# Substitutions in a nanobody against a SleB domain protein

The target was the cell wall hydrolase SleB domain-containing protein from Arenimonas.

Target sequence: MIDLPPAEVRCLEAAIHHEAKGESLAGKLMVGNVVLNRAAAPQYPKSVCAVVKQRKQFSWYKGNDAVLDAPVSRETKVAARKAMAAKRDNVLFFHATYVAPKWSQRLKPRFTIGNHIFYALNH

Starting nanobody, numbered sequentially along the chain: QVQLQESGGGLVQAGGSLRLSCAASGRTFSISEIGWFRQAPGTEREFVAAIDWRSGSTYYADSVKGRFTISIDKAKNTVYLQMNSLKPEDTAVYYCAAIDRDSPPGFYGYWGQGTQVTVSS

In silico complex, binder last:
């Protein structure tokens, strides 16, 4: 279980909410895994909020922190708690199934859940 | 490929200032963002500041906001970190790192070797 300060939990919730609000619990959990795994990886900023605020990463974040404190659904809060509590898959990246980013062409998909394809670094 | 080299580290008394430089070479046209990270002994590496290569937009960690300024001189392919009001807790090896245009989202794939900053009390 990861123990995060409340502000870090809110950032995790915001990311799940905006990236996966129409997705199943499994899809929300996997987005949460990506955010937490980035915060733990040496190639990313160390904190959850820093990962969420990274330039050009999340289109819904435009530099105004108010969006990070906005209310989120109970389902999103459940997904965030499960992502913090469980052993996480090692996914680091995802994209919508209907796009084909150039960076993804060099990686093998690890999971497809709902409208997202997830990737890990080591393939 | 992109190569990065930091310089400008050293010993400074608390309250003092230093300016770090990050010189980029190689495929510099592909750089999307340069960031500064730091690592003190016995700790994990932490984010300090970043600048968008094209727009010049900046972002700072809360712990350095108001004290540090990141800037870019594109003609020299160099990013600077101006560090003011330094505190002993700013003591660390400082690394610059780059995201290139084709990197996975947010992935800093290129790193310099680091420059030591020591702030004495």
């Amino acid at each position: 279980m990861i123990d995060l300060p409340p502000a870090e939990v809110r950032c995790l919730e915001a990311a799940i909410h905006h990236e996966a609000k129409g997705e199943s619990l499994a899809g929300k959990l996997m987005v949460g895994n990506v955010v937490l795994n980035r915060a733990a990886a040496p190639q990313y900023p160390k904190s959850v909020c820093a990962v969420v605020k990274q330039r050009k990463q999340f289109s819904w974040y435009k530099g105004n922190d108010a969006v990070l404190d906005a209310p989120v659904s109970r389902e999103t809060k459940v997904a965030a708690r499960k992502a913090m509590a469980a052993k996480r898959d090692n996914v680091l990246f995802f994209h919508a199934t209907y796009v084909a980013p150039k960076w993804s062409q060099r990686l093998k998909p690890r999971f497809t859940i709902g409208n997202h394809i997830f990737y890990a670094l080591n393939h | 490929q992109v190569q990065l080299q930091e310089s400008g580290g050293g010993l400074v008394q608390a309250g003092g200032s230093l300016r770090l430089s990050c010189a980029a070479s190689g495929r510099t046209f592909s750089i999307s963002e340069i960031g500064w990270f730091r690592q003190a002994p016995g700790t994990e590496r932490e984010f300090v500041a970043a600048i968008d290569w094209r727009s010049g937009s900046t972002y700072y960690a809360d712990s350095v906001k108001g004290r540090f300024t990141i800037s870019i001189d594109k003609a020299k392919n160099t990013v600077y970190l101006q560090m003011n009001s330094l505190k002993p807790e700013d003591t660390a090896v400082y690394y610059c790192a780059a995201i290139d245009r084709d990197s996975p989202p947010g992935f800093y794939g290129y790193w310099g070797q680091g420059t030591q900053v020591t702030v004495s009390s």

All structures and outcomes below are computed predictions that no experiment has checked.

## Round 1: Asp52Arg/Pro104Val

The starting nanobody was the first reference, the design to beat. Its Asp52, in the CDR2 loop, formed a salt bridge with target Lys56, and Pro104, in CDR3, rested against target Phe93 and Trp103. Predicted binding after Asp52Arg/Pro104Val was greatly reduced, and the pair was dropped.

The model found no reliable bound arrangement. Arginine may have repelled Lys56, though its effect could not be separated from the valine's.

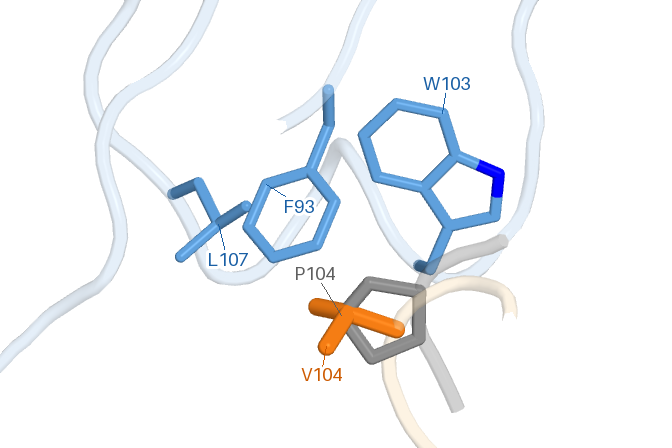
Pro104Val, with the old side chain in gray, the new one in orange, and target Phe93, Trp103 and Leu107 in blue. The close-ups each come from a single predicted structure, whose polar contacts are dashed; some don't hold up in repeat predictions, and the text doesn't count them.

## Round 2: Tyr59Trp/Pro105Ser

Tyr59 in CDR2 lay against target Lys53. Pro105 in CDR3 touched target Phe93 and Trp103 and made a backbone hydrogen bond to target Tyr44. The Tyr59Trp/Pro105Ser variant was predicted to bind worse, so the reference stood.

Its placement was uncertain. Small, polar serine may have covered the aromatic rings poorly, or tryptophan may have been too bulky.

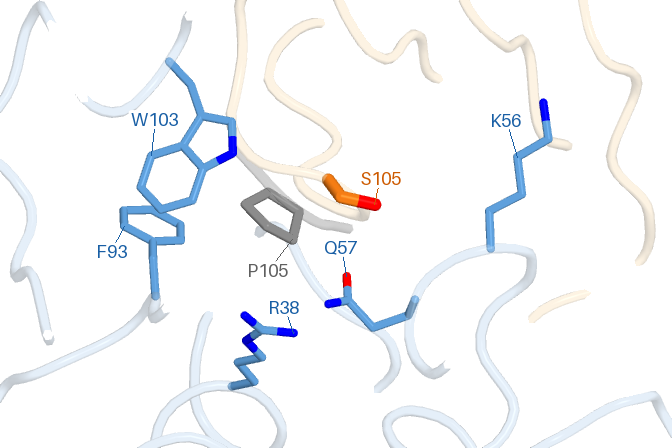
Pro105Ser with target Arg38, Gln57, Phe93 and Trp103.

## Round 3: Gly106Pro/Phe107Leu

In CDR3, the Gly106 backbone hydrogen-bonded to target Gln54 and Gln57, while Phe107 nestled among target Gln43, Tyr44, Phe93 and Leu121. With Gly106Pro/Phe107Leu, engagement was expected to be severely impaired, and neither substitution was kept.

No dependable complex emerged. Proline restricts the backbone and lacks an amide hydrogen, and leucine has no flat ring, so either could have spoiled the fit.

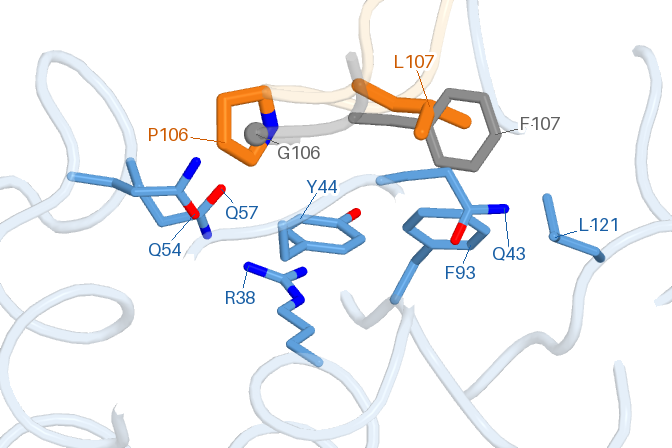
Gly106Pro/Phe107Leu with target Gln43, Tyr44, Gln54, Gln57, Phe93 and Leu121.

## Round 4: Glu33Gln/Tyr59Asp

Glu33 in CDR1 only grazed target Arg55, and binder Tyr59 leaned on target Lys53. All told, the Glu33Gln/Tyr59Asp variant bound more strongly in the model and became the reference.

Gln33 brushed target Arg55 and Lys56, while Asp59 settled against Arg55. The pair moved a negative charge from position 33 to 59, where it may have better suited this basic stretch, although no new salt bridge appeared. Neither substitution was tested alone.

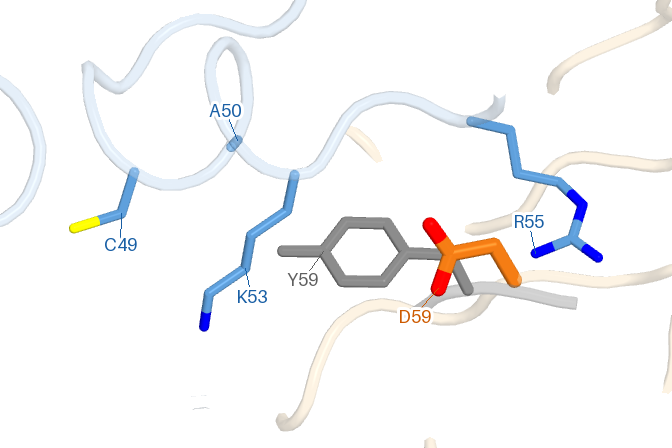
Tyr59Asp with target Cys49, Ala50, Lys53 and Arg55.

## Round 5: Ser57Gln/Tyr108Ser

In the new reference, Ser57 in CDR2 touched target Arg55. Tyr108 in CDR3 lay against target Gln43, and their backbones shared a hydrogen bond. The Ser57Gln/Tyr108Ser variant's predicted binding fell far short of the reference, which was retained.

The new contacts could not be trusted. Serine can make the same backbone bond, so the lost ring or the longer side chain at 57 seemed the likelier cause.

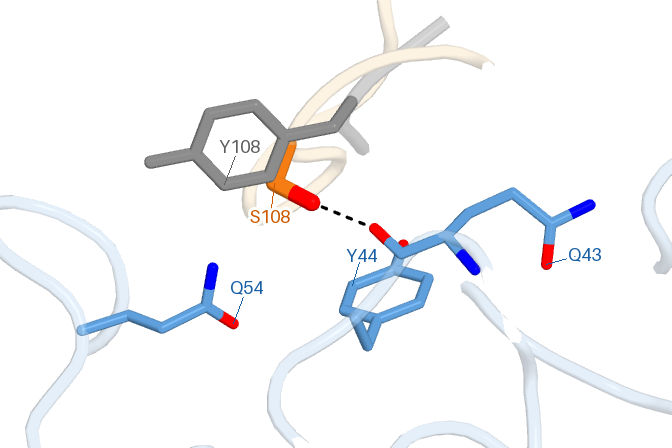
Tyr108Ser with target Gln43, Tyr44 and Gln54.

## Round 6: Asp59Gly/Tyr108Ala

These substitutions trimmed binder Asp59, which contacted target Arg55, and binder Tyr108, which contacted target Gln43. Computed binding after Asp59Gly/Tyr108Ala was sharply reduced, and the variant was set aside.

The model could not place it with confidence. Removing side-chain contacts from two loops at once plausibly left too little support.

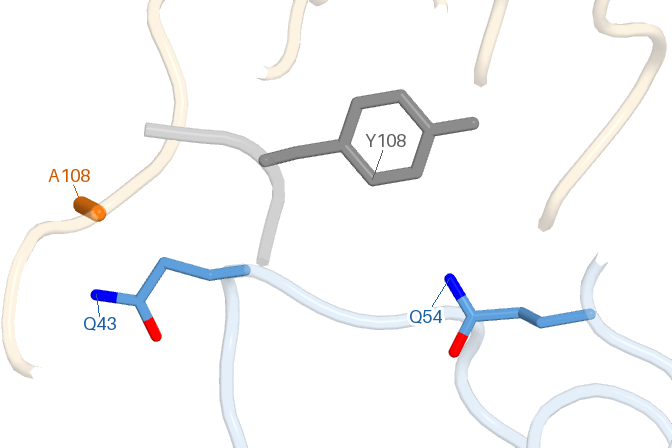
Tyr108Ala, laid onto the reference's pose, with target Gln43 and Gln54.

## Round 7: Asp52Gly/Phe107Gln

Binder Asp52 paired with target Lys56, and binder Phe107 sat among target Gln43, Tyr44, Phe93 and Leu121. The prediction for Asp52Gly/Phe107Gln was much worse binding, leaving the reference unchanged.

No convincing bound structure resulted. Polar glutamine was probably a poor match for that largely hydrophobic patch, and glycine offered Lys56 neither charge nor side-chain surface.

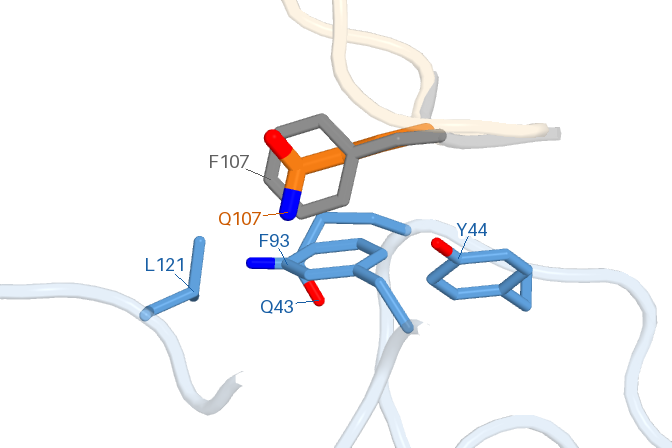
Phe107Gln with target Gln43, Tyr44, Phe93 and Leu121.

## Round 8: Asp52Asn/Pro105Tyr

This pair neutralized binder Asp52, the partner of target Lys56, and enlarged binder Pro105, beside target Phe93 and Trp103. Once the binder took on Asp52Asn/Pro105Tyr, its modelled engagement was badly impaired, and both were discarded.

The binding geometry was unresolved. Tyrosine may have crowded the target's rings or altered a loop shape set by proline, and the lost charge may have contributed.

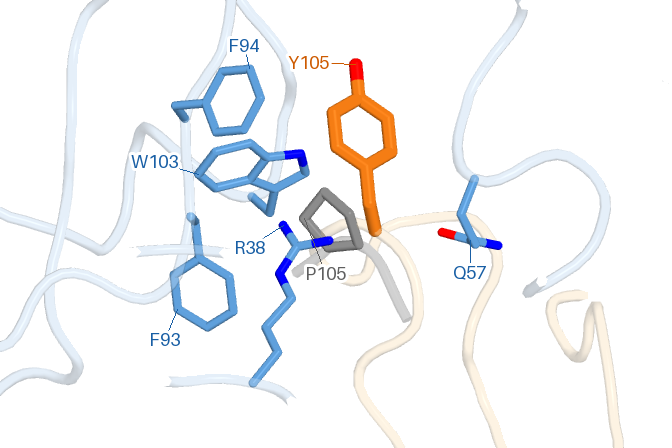
Pro105Tyr with target Arg38, Gln57, Phe93, Phe94 and Trp103.

## Round 9: Ser57Asp/Tyr108Asn

Binder Ser57 rested on target Arg55, and binder Tyr108 on target Gln43. Overall, the Ser57Asp/Tyr108Asn variant was predicted to bind far more weakly and was not carried forward.

It had no well-defined position on the target. Aspartate could in principle attract Arg55, but any such gain may have been outweighed by losing the tyrosine.

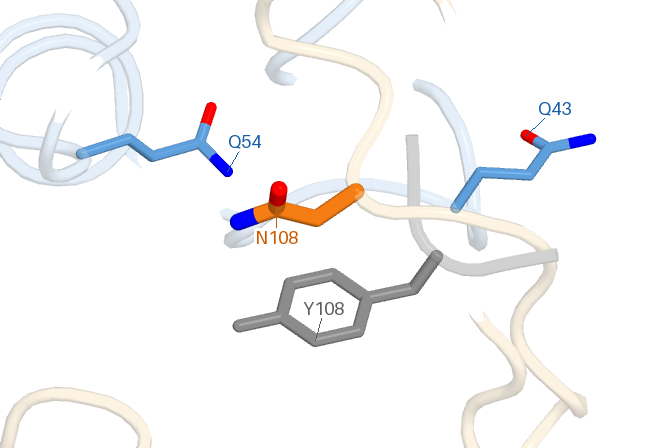
Tyr108Asn with target Gln43 and Gln54.

## Round 10: Pro105Phe/Tyr108Ser

Both substitutions fell in CDR3, where Pro105 met target Tyr44, Phe93 and Trp103, and Tyr108 met target Gln43. In predicted binding, Pro105Phe/Tyr108Ser underperformed the reference by a wide margin and was rejected.

No reliable contacts could be read. Adding bulk at 105 while removing it at 108 may have unseated the loop.

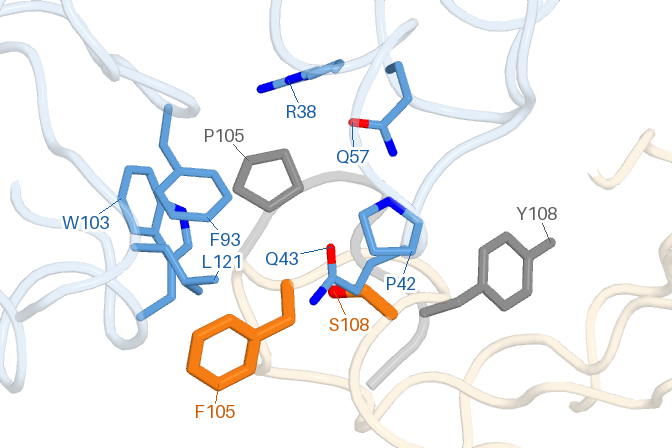
Pro105Phe/Tyr108Ser, overlaid on the reference's pose, with target Pro42, Gln43, Phe93 and Trp103.

## Round 11: Asp52His/Pro105Tyr

Histidine replaced the binder's salt-bridge partner for target Lys56, and tyrosine replaced the proline against target Phe93 and Trp103. Expected binding after Asp52His/Pro105Tyr was much reduced, so the reference held.

The model settled on no trustworthy complex. Every variant with an aromatic residue at 105 had fared poorly, suggesting limited room there, though each carried a second substitution.

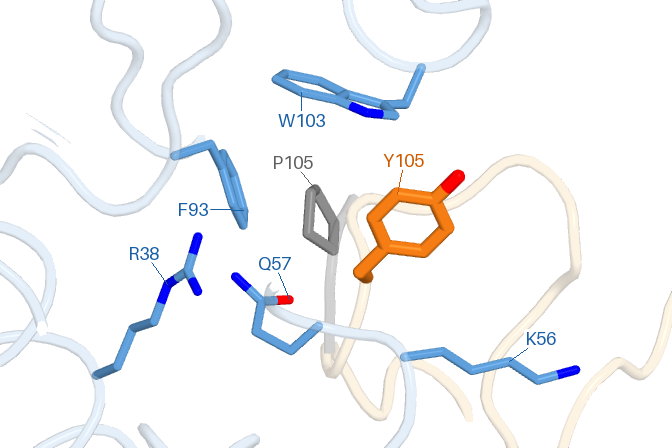
Pro105Tyr with target Arg38, Lys56, Gln57, Phe93 and Trp103.

## Round 12: Asp52Asn/Ser57Arg

In CDR2, Asp52 was paired with target Lys56 and Ser57 touched target Arg55. The Asp52Asn/Ser57Arg variant bound worse in the model and was dropped.

Asn52 made no lasting contact, and Arg57 put a positive charge close to Arg55. Removing an acid and adding a base probably made the loop a poorer electrostatic match for this surface.

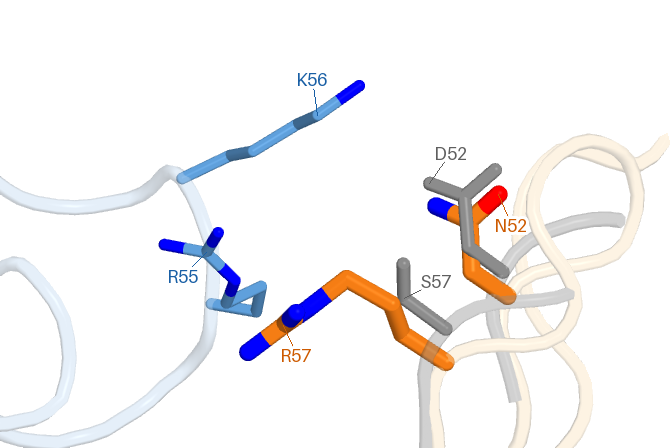
Asp52Asn/Ser57Arg with target Arg55 and Lys56.

## Round 13: Ser55Asp/Pro104Gly

Ser55 in CDR2 had no consistent contact with the target, while binder Pro104 lay against target Phe93 and Trp103. With Ser55Asp/Pro104Gly, engagement was predicted to be enhanced, and this variant became the reference.

Asp55 formed a salt bridge with target Lys56. Gly104 only skimmed the two rings, and a salt bridge between framework Glu44 and target Lys46 disappeared. The new charge pair plausibly outweighed those losses, although glycine's flexibility may also have helped.

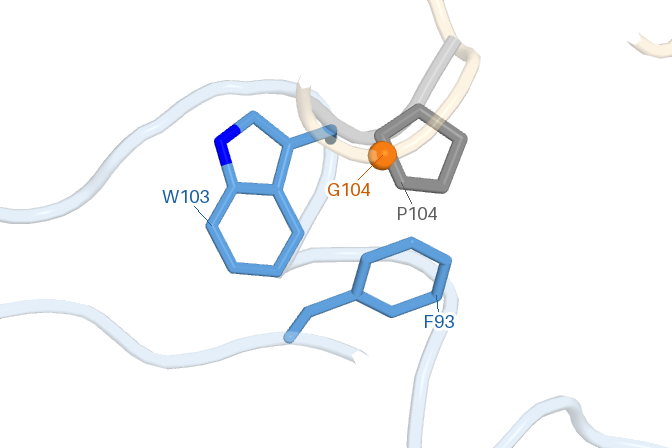
Pro104Gly with target Phe93 and Trp103.

## Round 14: Ser32Gln/Asp52Val

Ser32 in CDR1 made no persistent contact, whereas binder Asp52 both pressed against target Lys56 and formed a salt bridge with it. All told, Ser32Gln/Asp52Val was computed to bind more strongly and became the reference.

Gln32 likewise found no steady partner, but Val52 lay against target Arg55 and Lys56. With binder Asp55 already supplying a countercharge, valine may have been more useful covering the hydrocarbon stems of those side chains. An indirect contribution from Gln32 could not be excluded.

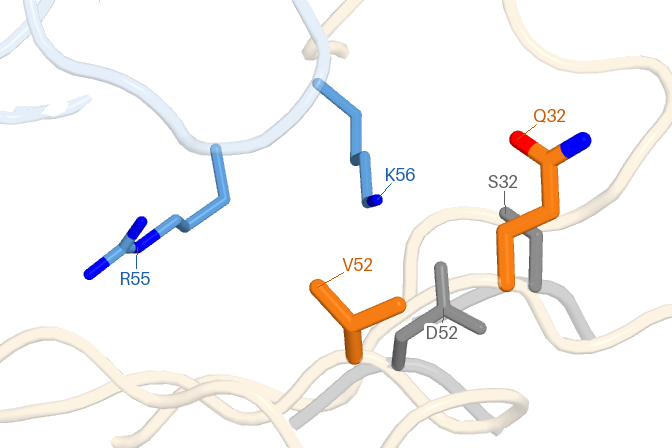
Ser32Gln/Asp52Val with target Arg55 and Lys56.

## Round 15: Pro105Ile/Tyr108Phe

Binder Pro105 still engaged target Tyr44, Phe93 and Trp103, and binder Tyr108 still held target Gln43. The Pro105Ile/Tyr108Phe variant's predicted binding trailed far behind the reference, which was kept.

Its bound position was uncertain. Hydrophobic character alone was apparently insufficient: proline's rigid ring, tyrosine's hydroxyl or both may have mattered.

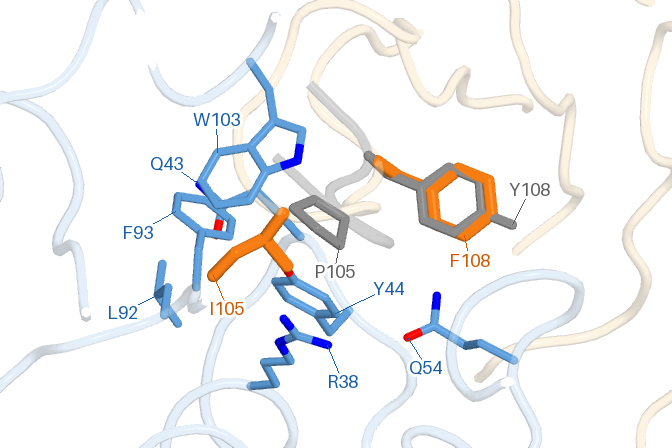
Pro105Ile/Tyr108Phe, superimposed on the reference's pose, with target Gln43, Tyr44, Phe93 and Trp103.

## The resulting design: Ser32Gln/Glu33Gln/Asp52Val/Ser55Asp/Tyr59Asp/Pro104Gly

The best design combined the substitutions from rounds 4, 13 and 14. It was predicted to bind far better than the starting nanobody, with a confidently modelled interface.

Final sequence: QVQLQESGGGLVQAGGSLRLSCAASGRTFSIQQIGWFRQAPGTEREFVAAIVWRDGSTDYADSVKGRFTISIDKAKNTVYLQMNSLKPEDTAVYYCAAIDRDSGPGFYGYWGQGTQVTVSS

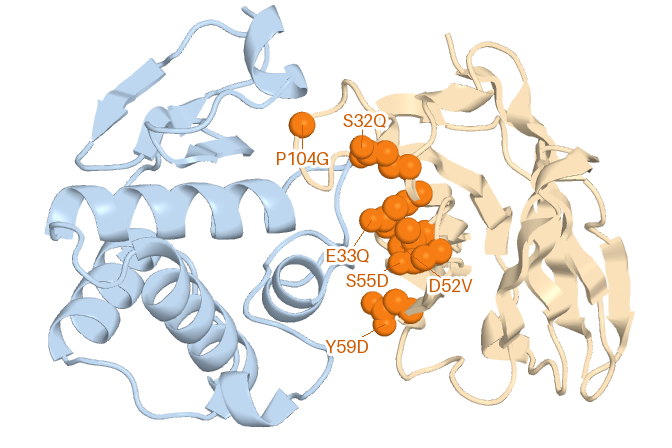
The final complex, with the target in pale blue, the binder in pale orange and the substituted side chains as orange spheres.

## What the predictions favored

The predictions favored keeping CDR3 residues 105 to 108 intact. Compact Pro105 covered target Phe93 and Trp103, and its backbone bonded to target Tyr44. Gly106 offered its backbone to target Gln54 and Gln57. Aromatic Phe107 occupied the patch around target Tyr44, Phe93 and Leu121, and Tyr108 lay along target Gln43. Every variant altering this segment lost predicted binding, although no substitution was tested singly. Neighboring position 104 accepted glycine.

Opposite target Arg55 and Lys56, the model preferred acidic residues and close packing: Asp55 for the salt bridge, Asp59 nearby, and hydrophobic Val52 once Asp55 was present. Binder Gln33 and the Thr58 backbone added hydrogen bonds to Arg55. In the framework, Phe47 rested on target Pro45 and Arg45 bonded to the backbone of target Pro42.

The predictions argued against adding positive charge to CDR2, leaving target Lys56 without an acidic partner, replacing binder Pro105 or Gly106, and removing the aromatic rings at binder positions 107 and 108.